The target was a cytoplasmic protein from unclassified Elusimicrobiota.

Target sequence: MNKKLLFMIFTDEACKQNHAFMYALECHKKGNKVRIILEGPAAACLNRLPEDGKFSGLFKLAKKNGLIEGVCKTAAGGCSTNKKARNVARMTEAEGLELISDLNGHAGIGRFIKNGYQVLVF

Starting minibinder sequence: GLSEDEYDEYMIMVWKLRYNSDNLDEFARRVIEFMREKNISVEDIEEILYDNKELMGFRRATVEFAIRKVREAA

Folding the sequences together gives this model.
């Protein structure tokens, strides 16, 4: 244990999303302070939860350990009043996760840099 | 029918039932139990299931299986 790591996940590729979660959990098990933010196309990974048992297992474990900081509000459609455009935002809220908007509606990294986090981008 | 707020709430509750179920039989049983608890019509639960396919990541096979079980239980 000796690092603070922010996993910023942008990719929509399922394999990369899985590995990002796996690495985050590995780093956490090794005693590092780990946070995960879902950004851009990766916000839609919540659509994988119902039917993808491997991903849902990784997600639930990361959430149980408090690793998931939240989902970018703009990426999740959180500002929209259209039902279809807000589905990722609805799933985020249902999971008790934050819709992060501290950078003009997007999830910023400034507070993590200030607090000594290394940023890993997927 | 359901109010807009009830529909949205039930959409999310059905979504949670799927990913917290180990298999489709368990999911279908939970959907039927949920319908009965909330007094949801067969027509409304079918609409909710199809919207979960369109919006929330359900597979077509999941929805068709659940609808069949719901109709059999009606």
């Amino acid at each position: 244990m000796n690092k603070k790591l922010l996993f910023m996940i942008f990719t929509d590729e399922a394999c990369k999303q899985n590995h990002a979660f796996m690495y985050a959990l590995e780093c956490h098990k090794k005693g590092n302070k780990v946070r995960i933010i879902l950004e851009g196309p990766a916000a839609a990974c919540l659509n994988r939860l119902p039917e993808d048992g491997k991903f849902s297992g990784l997600f639930k474990l990361a959430k149980k350990n408090g690793l998931i900081e939240g989902v970018c509000k703009t990426a999740a459609g959180g500002c929209s009043t259209n039902k279809k455009a807000r589905n990722v935002a609805r799933m985020t809220e249902a999971e008790g996760l934050e819709l992060i908007s501290d950078l003009n509606g997007h999830a910023g990294i400034g507070r993590f840099i200030k607090n000594g986090y290394q940023v890993l981008v997927f | 029918g359901l109010s807009e707020d009830e529909y949205d709430e039930y959409m999310i509750m059905v979504w949670k039932l799927r990913y917290n179920s180990d298999n489709l039989d368990e999911f279908a049983r939970r959907v039927i139990e949920f319908m009965r608890e909330k007094n949801i019509s067969v027509e409304d639960i079918e609409e909710i299931l199809y919207d979960n396919k369109e919006l929330m990541g359900f597979r077509r096979a999941t929805v068709e299986f659940a609808i069949r079980k719901v109709r059999e239980a009606a």

Every structure and outcome described here was computed by a prediction model, and no binding was measured.

## Candidate 1: R18L

The mutation R18L replaced an arginine in the binder's first helix that lay against target P50 and E51 and formed a salt bridge with the latter. Predicted affinity fell sharply, and the binder could not be placed reliably. Leucine cannot pair with a carboxylate, so the missing salt bridge was a plausible cause. The starting sequence remained the working design.

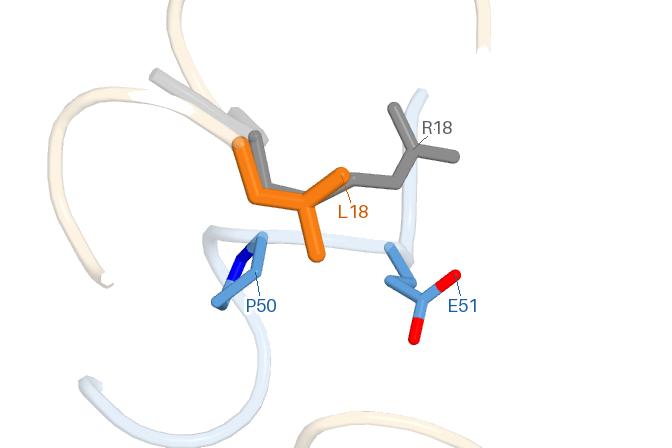
R18L beside target P50 and E51, with the old side chain in gray, the new one in orange and the target residues in blue. Each close-up shows one of several predicted models, with close polar atoms joined by dashes; the discussion ignores those that don't recur across predictions.

## Candidate 2: Y19V

Y19V removed a first-helix tyrosine that touched target L49, K60 and E95, hydrogen bonding to E95 and, through its backbone, to K60. The modelled interaction got much stronger. Valine kept the backbone bond, gave up E95 and settled against target L49 and P50. A compact nonpolar group probably fitted this hydrophobic patch better than the long phenol had. Y19V entered the working design.

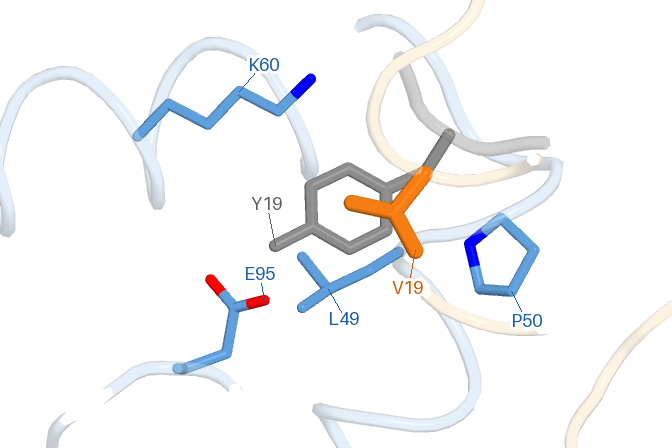
Y19V with target L49, P50, K60 and E95.

## Candidate 3: R18L

R18L was next made with valine as its neighbor. The binder's arginine still touched target P50 and paired with E51. This candidate came out far behind the working design in the prediction, with no dependable binding geometry. The new valine apparently could not make up for the loss of the charge pair.

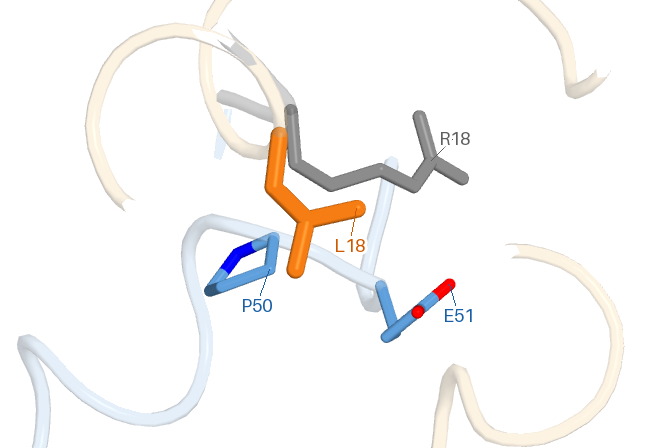
R18L overlaid on the working design's pose, near target P50 and E51.

## Candidate 4: W15M

W15M exchanged the first-helix tryptophan that spanned target L49, P50, M91 and E95. The candidate was predicted to bind far worse, and its position on the target became uncertain. Methionine is also hydrophobic, but a thin, flexible chain probably could not cover the surface reached by the broad, rigid indole.

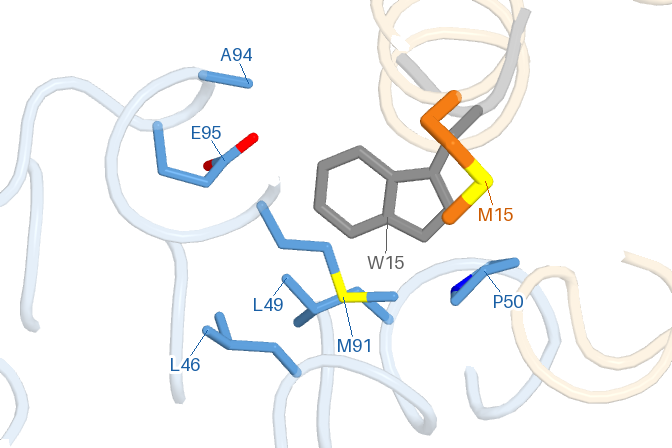
W15M superimposed on the working design's pose, among target L46, L49, P50, M91, A94 and E95.

## Candidate 5: E4Q + I12K + M56Y + G57K

In the binder's first helix, E4 had touched target K83 and I12 had touched R90. M56, in the third helix, had rested on target N87 and M91, while loop residue G57 had only grazed N47, P50 and E51. Together the mutations were expected to hurt badly, and no reliable complex emerged. A lysine beside target R90 may have been repelled, or the larger side chains may have crowded the interface, but the effects could not be separated.

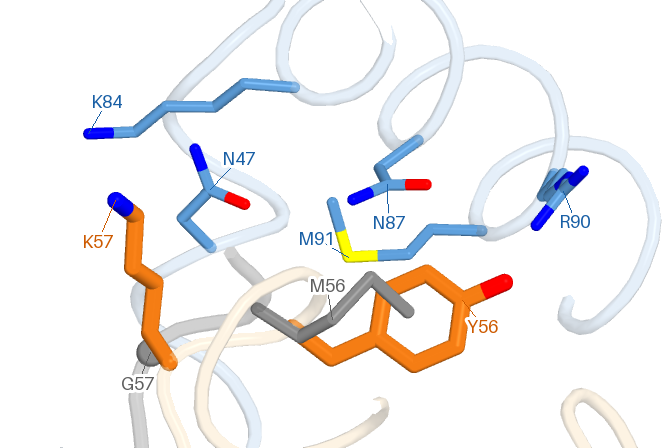
M56Y and G57K with target N47, K84, N87, R90 and M91.

## Candidate 6: F58M

F58M altered a binder loop residue whose ring leaned on target P50. The modelled interaction became much weaker, leaving no trustworthy contacts to inspect. Aromatic faces stack well against proline rings, and methionine presumably offered a poor substitute for that flat surface.

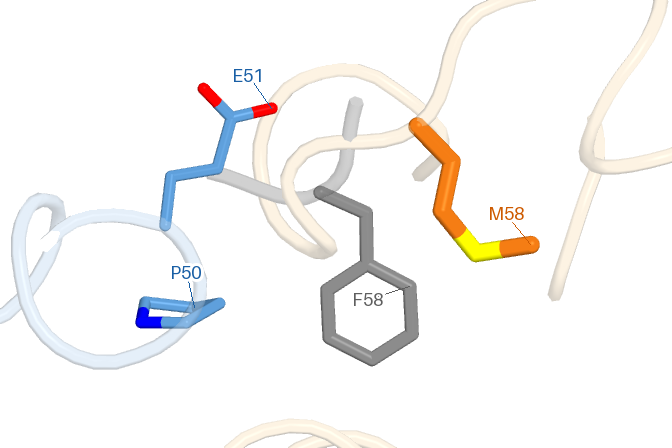
F58M next to target P50 and E51.

## Candidate 7: T62H

In the binder's fourth helix, T62H replaced a threonine that hydrogen bonded to target E51. There was a large drop in predicted affinity, and the binding mode was unresolved. Histidine can also donate a hydrogen bond, but its bulkier ring probably could not do so from where the short hydroxyl had sat.

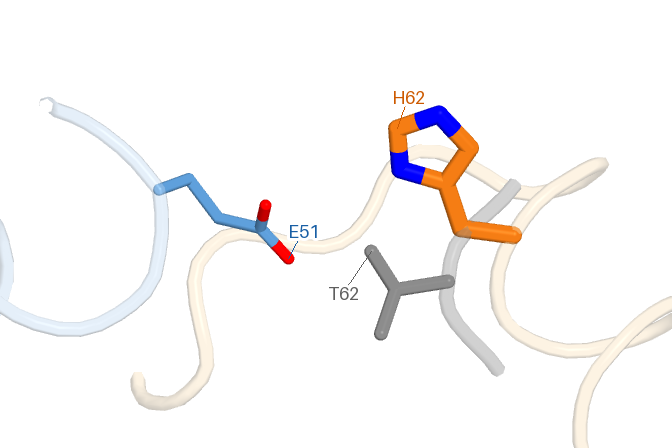
T62H laid over the working design's pose, beside target E51.

## Candidate 8: E4S + I12V + L55A + G57S

Binder E4, I12 and L55 had contacted target K83, R90 and K84, respectively, and G57 had skimmed target N47, P50 and E51. The combination finished far behind in the prediction.

Binder S4 held no steady contact, A55 in the third helix shifted to target K83, and S57 stayed at the margin. Yet V12 reached target N87 and M91 as well as R90, binder D5 gained a salt bridge to R90, and W15 met target L46 and hydrogen bonded to its backbone. With such gains, the contacts did not readily explain the result.

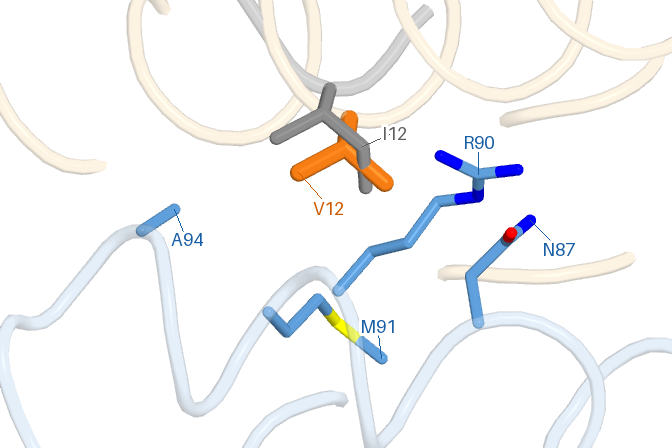
I12V with target N87, R90, M91 and A94.

## Candidate 9: D8H + V19A + L55F + R59Q

Binder D8 had lightly brushed target K83, R86 and R90, V19 had covered L49 and P50, and L55 had touched K84. In the binder's loop, R59 had lain against target E51 and made a backbone hydrogen bond to it. This candidate was predicted to bind much worse.

Binder H8 rested on target R90, Q59 preserved the arginine's contacts, and R18 and T62 gained packing against E51. However, A19 retained only its backbone bond to target K60, and F55 scarcely reached N47 and K84. Lost packing at binder positions 19 and 55 was a reasonable explanation, though neither mutation was isolated.

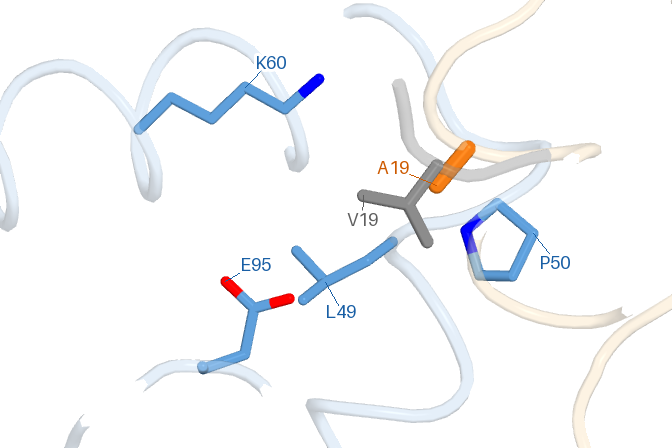
V19A with target L49, P50, K60 and E95.

## Candidate 10: V19R + S21A + E33R + F58L

Binder V19 and F58 had both touched target P50, with V19 also meeting L49 and K60. S21, in a loop, and E33, in the second helix, had no lasting target contact. Predicted affinity fell steeply, and the model found no convincing placement. The mutations around P50 were the likelier causes, since one removed an aromatic ring and the other brought a long cation close to target K60.

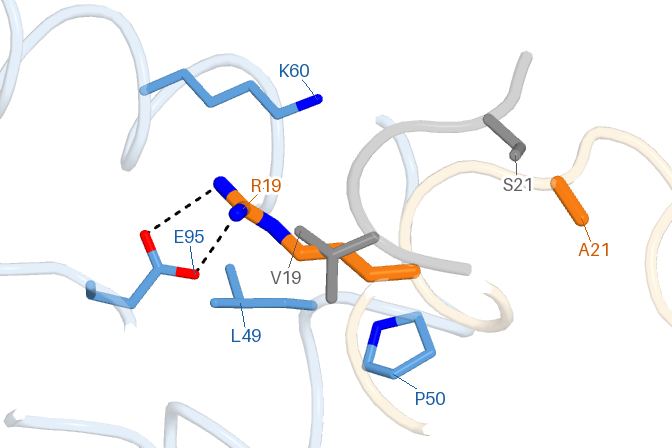
V19R and S21A with target L49, P50, K60 and E95.

## Candidate 11: I12V

On its own, I12V trimmed one carbon from the first-helix residue lying against target R90. The modelled interaction got stronger. Valine touched both R90 and M91, binder D5 formed a salt bridge with R90, and binder W15 gained contact with target L46. The shorter side chain may have let the helix sit closer. This suggested that candidate 8 had suffered from its other mutations or their combination. I12V joined Y19V in the working design.

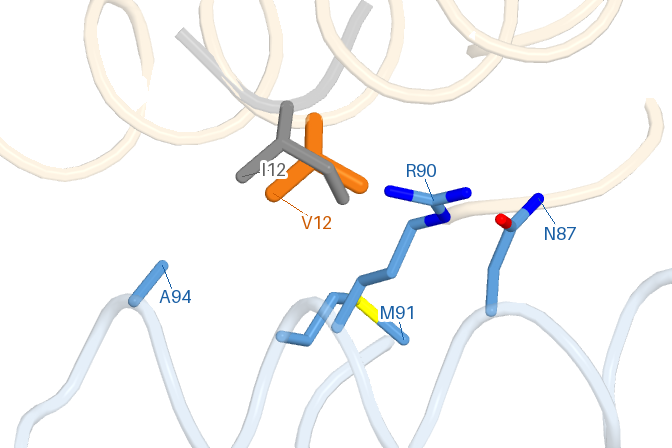
I12V among target N87, R90, M91 and A94.

## Candidate 12: F58Y

F58Y added a hydroxyl to the binder ring that rested on target P50. The mutation was expected to hurt considerably. Tyrosine still met P50, but binder M56 lost its contact with target N87. Accommodating the hydroxyl may have displaced the loop and the adjoining helix, although so modest a change in contacts hardly accounted for the size of the effect.

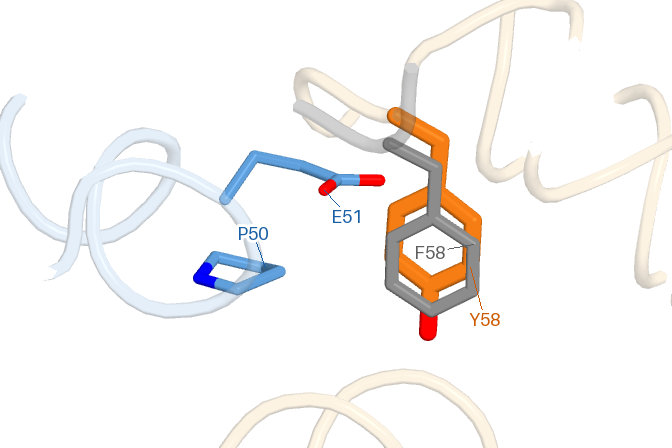
F58Y beside target P50 and E51.

## Candidate 13: R18L + N20Y + V31L + L55E

Binder R18 had touched target P50 and formed its salt bridge with E51, while N20, late in the first helix, had only just reached K60. V31, in the second helix, had no steady target partner, and L55 by now lay against target K83. The candidate came out ahead in the prediction, and all four mutations passed into the working design.

Binder L18 lay against target P50 and E51. Y20 extended along target K60 and E95, hydrogen bonding to E95, and E55 touched and hydrogen bonded to target N87. L31 remained without a stable contact. Elsewhere, binder M11 met target N87 and M91, and T62 pressed against E51. Binder M56 left N87, and K16 lost both a salt bridge to target E95 and an unfavorable approach to K63.

Since R18L alone had twice been strongly disfavored, its effect appeared to depend on its surroundings. The new hydrogen bonds may have made the arginine's salt bridge dispensable, but no single mutation could be credited.

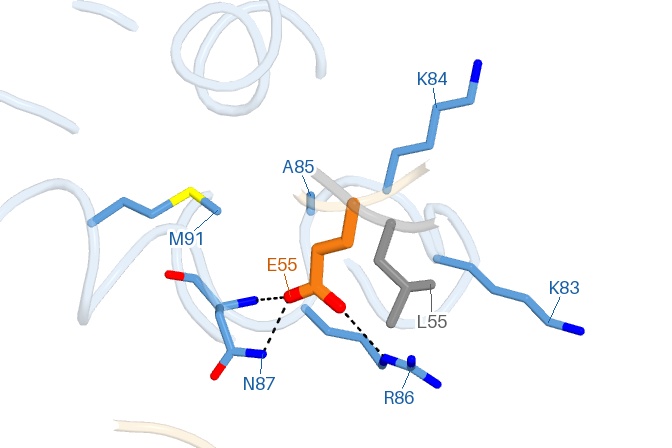
L55E with target K83, K84, A85, R86, N87 and M91.

## Candidate 14: D8S + W15H + Y20F + R59N

Binder W15 had spread over target L46, L49, P50, M91 and E95, with a hydrogen bond to the L46 backbone. D8 had met target R90, Y20 had engaged K60 and E95, and R59 had held E51. The modelled interaction weakened greatly, and no credible arrangement was obtained. Shrinking the tryptophan was a likely contributor, given W15M, and phenylalanine lacked the hydroxyl for bonding to E95, but the share of each mutation was unknown.

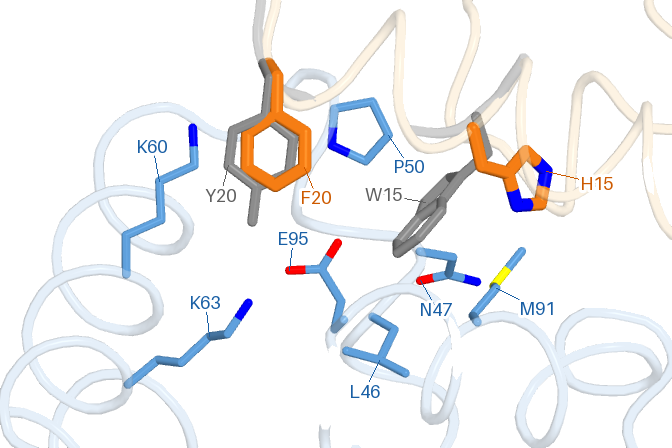
W15H and Y20F overlaid on the working design's pose, with target L46, N47, P50, K60, K63, M91 and E95.

## Candidate 15: V12W

V12W placed an indole where the binder's valine had fitted against target R90 and M91. Predicted affinity dropped a long way. Tryptophan kept those partners and added target N87, but binder D8 lost R90, and M11 lost N87 and M91. The large ring seemed to make its own contacts at its neighbors' expense, perhaps by propping the helix away from the target.

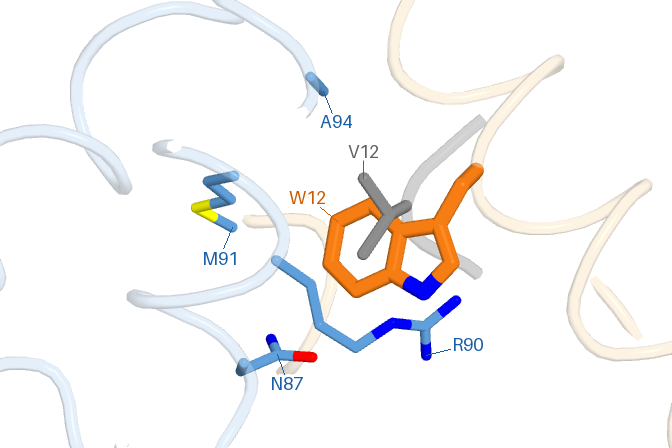
V12W with target N87, R90, M91 and A94.

## Candidate 16: V12T

V12T kept the branched shape of the binder residue touching target R90 and M91 but swapped a methyl for a hydroxyl. The candidate was predicted to bind far worse. Threonine merely grazed target R90 and A94, binder M11 lost M91, and W15 lost its packing and hydrogen bond with target L46. Binder D51 gained a backbone hydrogen bond to target K84 and M56 reached M91, evidently without compensating. Position 12 appeared to need nonpolar character as well as small size.

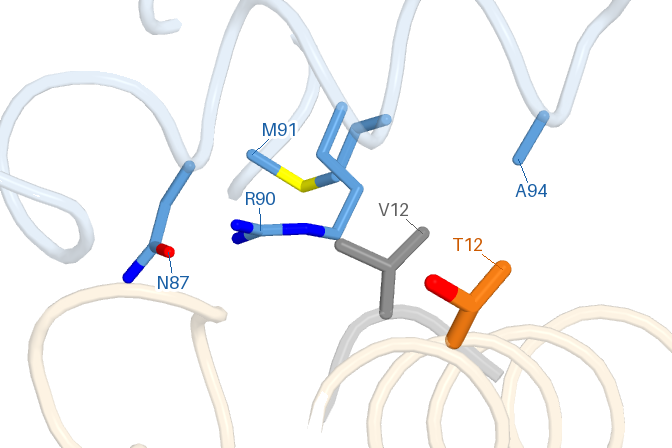
V12T with target N87, R90, M91 and A94.

## Candidate 17: V12L + K16E + V19I + E55R

Binder V12 had sat against target R90 and M91, and V19 against L49 and P50. K16 had hydrogen bonded to the backbone of target A94, and E55 to N87. The set fell far behind in the prediction, and the binder's placement was too uncertain to interpret. Both valine sites received larger groups, glutamate could not donate lysine's hydrogen bond, and arginine faced an already basic stretch of the target. Any of these could have contributed.

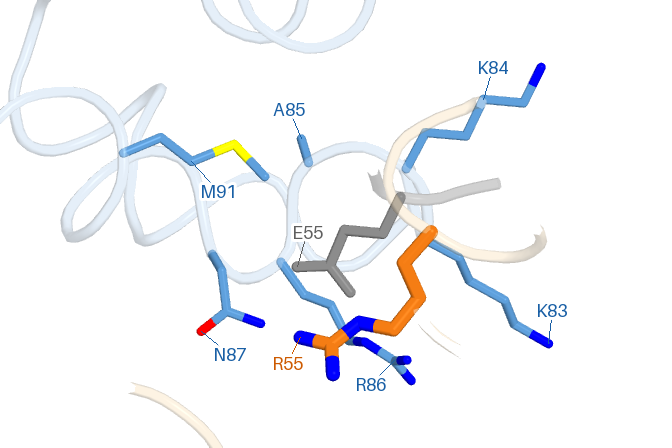
E55R superimposed on the working design's pose, near target K83, K84, A85, R86, N87 and M91.

## Candidate 18: V19E + E54R + E55L + F58L

Binder V19 had contacted target L49, P50 and K60, and F58 had leaned on P50. In the third helix, E54 had made glancing contact with target N47, and E55 had bonded to N87. These mutations were expected to hurt severely, and they yielded no well-defined complex. A carboxylate on the hydrophobic patch, the missing aromatic ring and the loss of a hydrogen-bonding group were all plausible causes. The working design was unchanged.

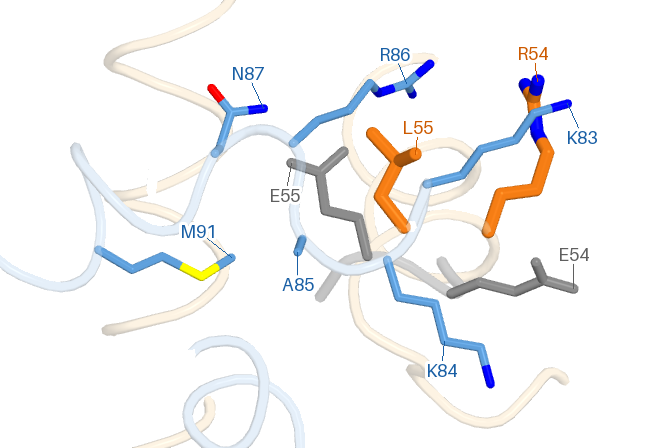
E55L and E54R with target K83, K84, A85, R86, N87 and M91.

## The final design and the target's preferences

The best design was candidate 13, which carried I12V + R18L + Y19V + N20Y + V31L + L55E. It was predicted to bind far better than the starting minibinder, with a confidently modelled interface.

Final sequence: GLSEDEYDEYMVMVWKLLVYSDNLDEFARRLIEFMREKNISVEDIEEILYDNKEEMGFRRATVEFAIRKVREAA

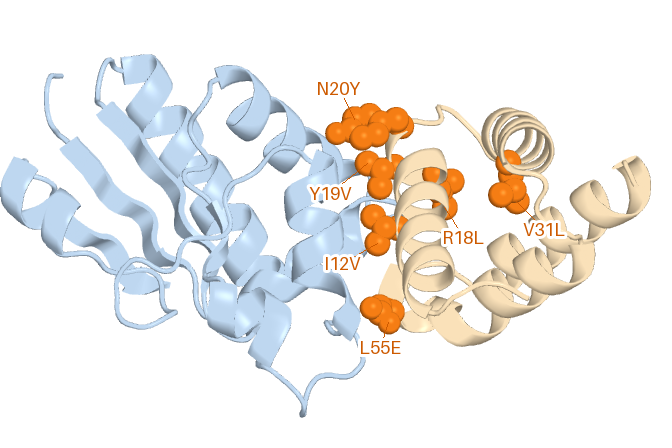
The whole final complex, with the target in pale blue, the binder in pale orange and the side chains that differ from the start as orange spheres.

The predictions favored a binder that covered the target's nonpolar L46, L49, P50 and M91 with closely sized side chains. Tryptophan at binder position 15 spanned this surface, valines at 12 and 19 flanked it, and phenylalanine at 58 met P50. Around that center, the favored design offered polar partners: T62 and the backbone of R59 for target E51, D5 for R90, K16 for the A94 backbone, Y20 for E95 and E55 for N87. Of these, only T62 was tested alone.

The predictions disfavored methionine at binder position 15, methionine or tyrosine at 58, a bulky or polar residue at 12, and histidine at 62. At 19, valine outperformed tyrosine, while alanine, isoleucine and charged residues appeared only in combinations predicted to bind much worse. At 18, the predictions favored keeping arginine's salt bridge to target E51 in the earlier designs, and accepted leucine only alongside mutations that added contacts elsewhere.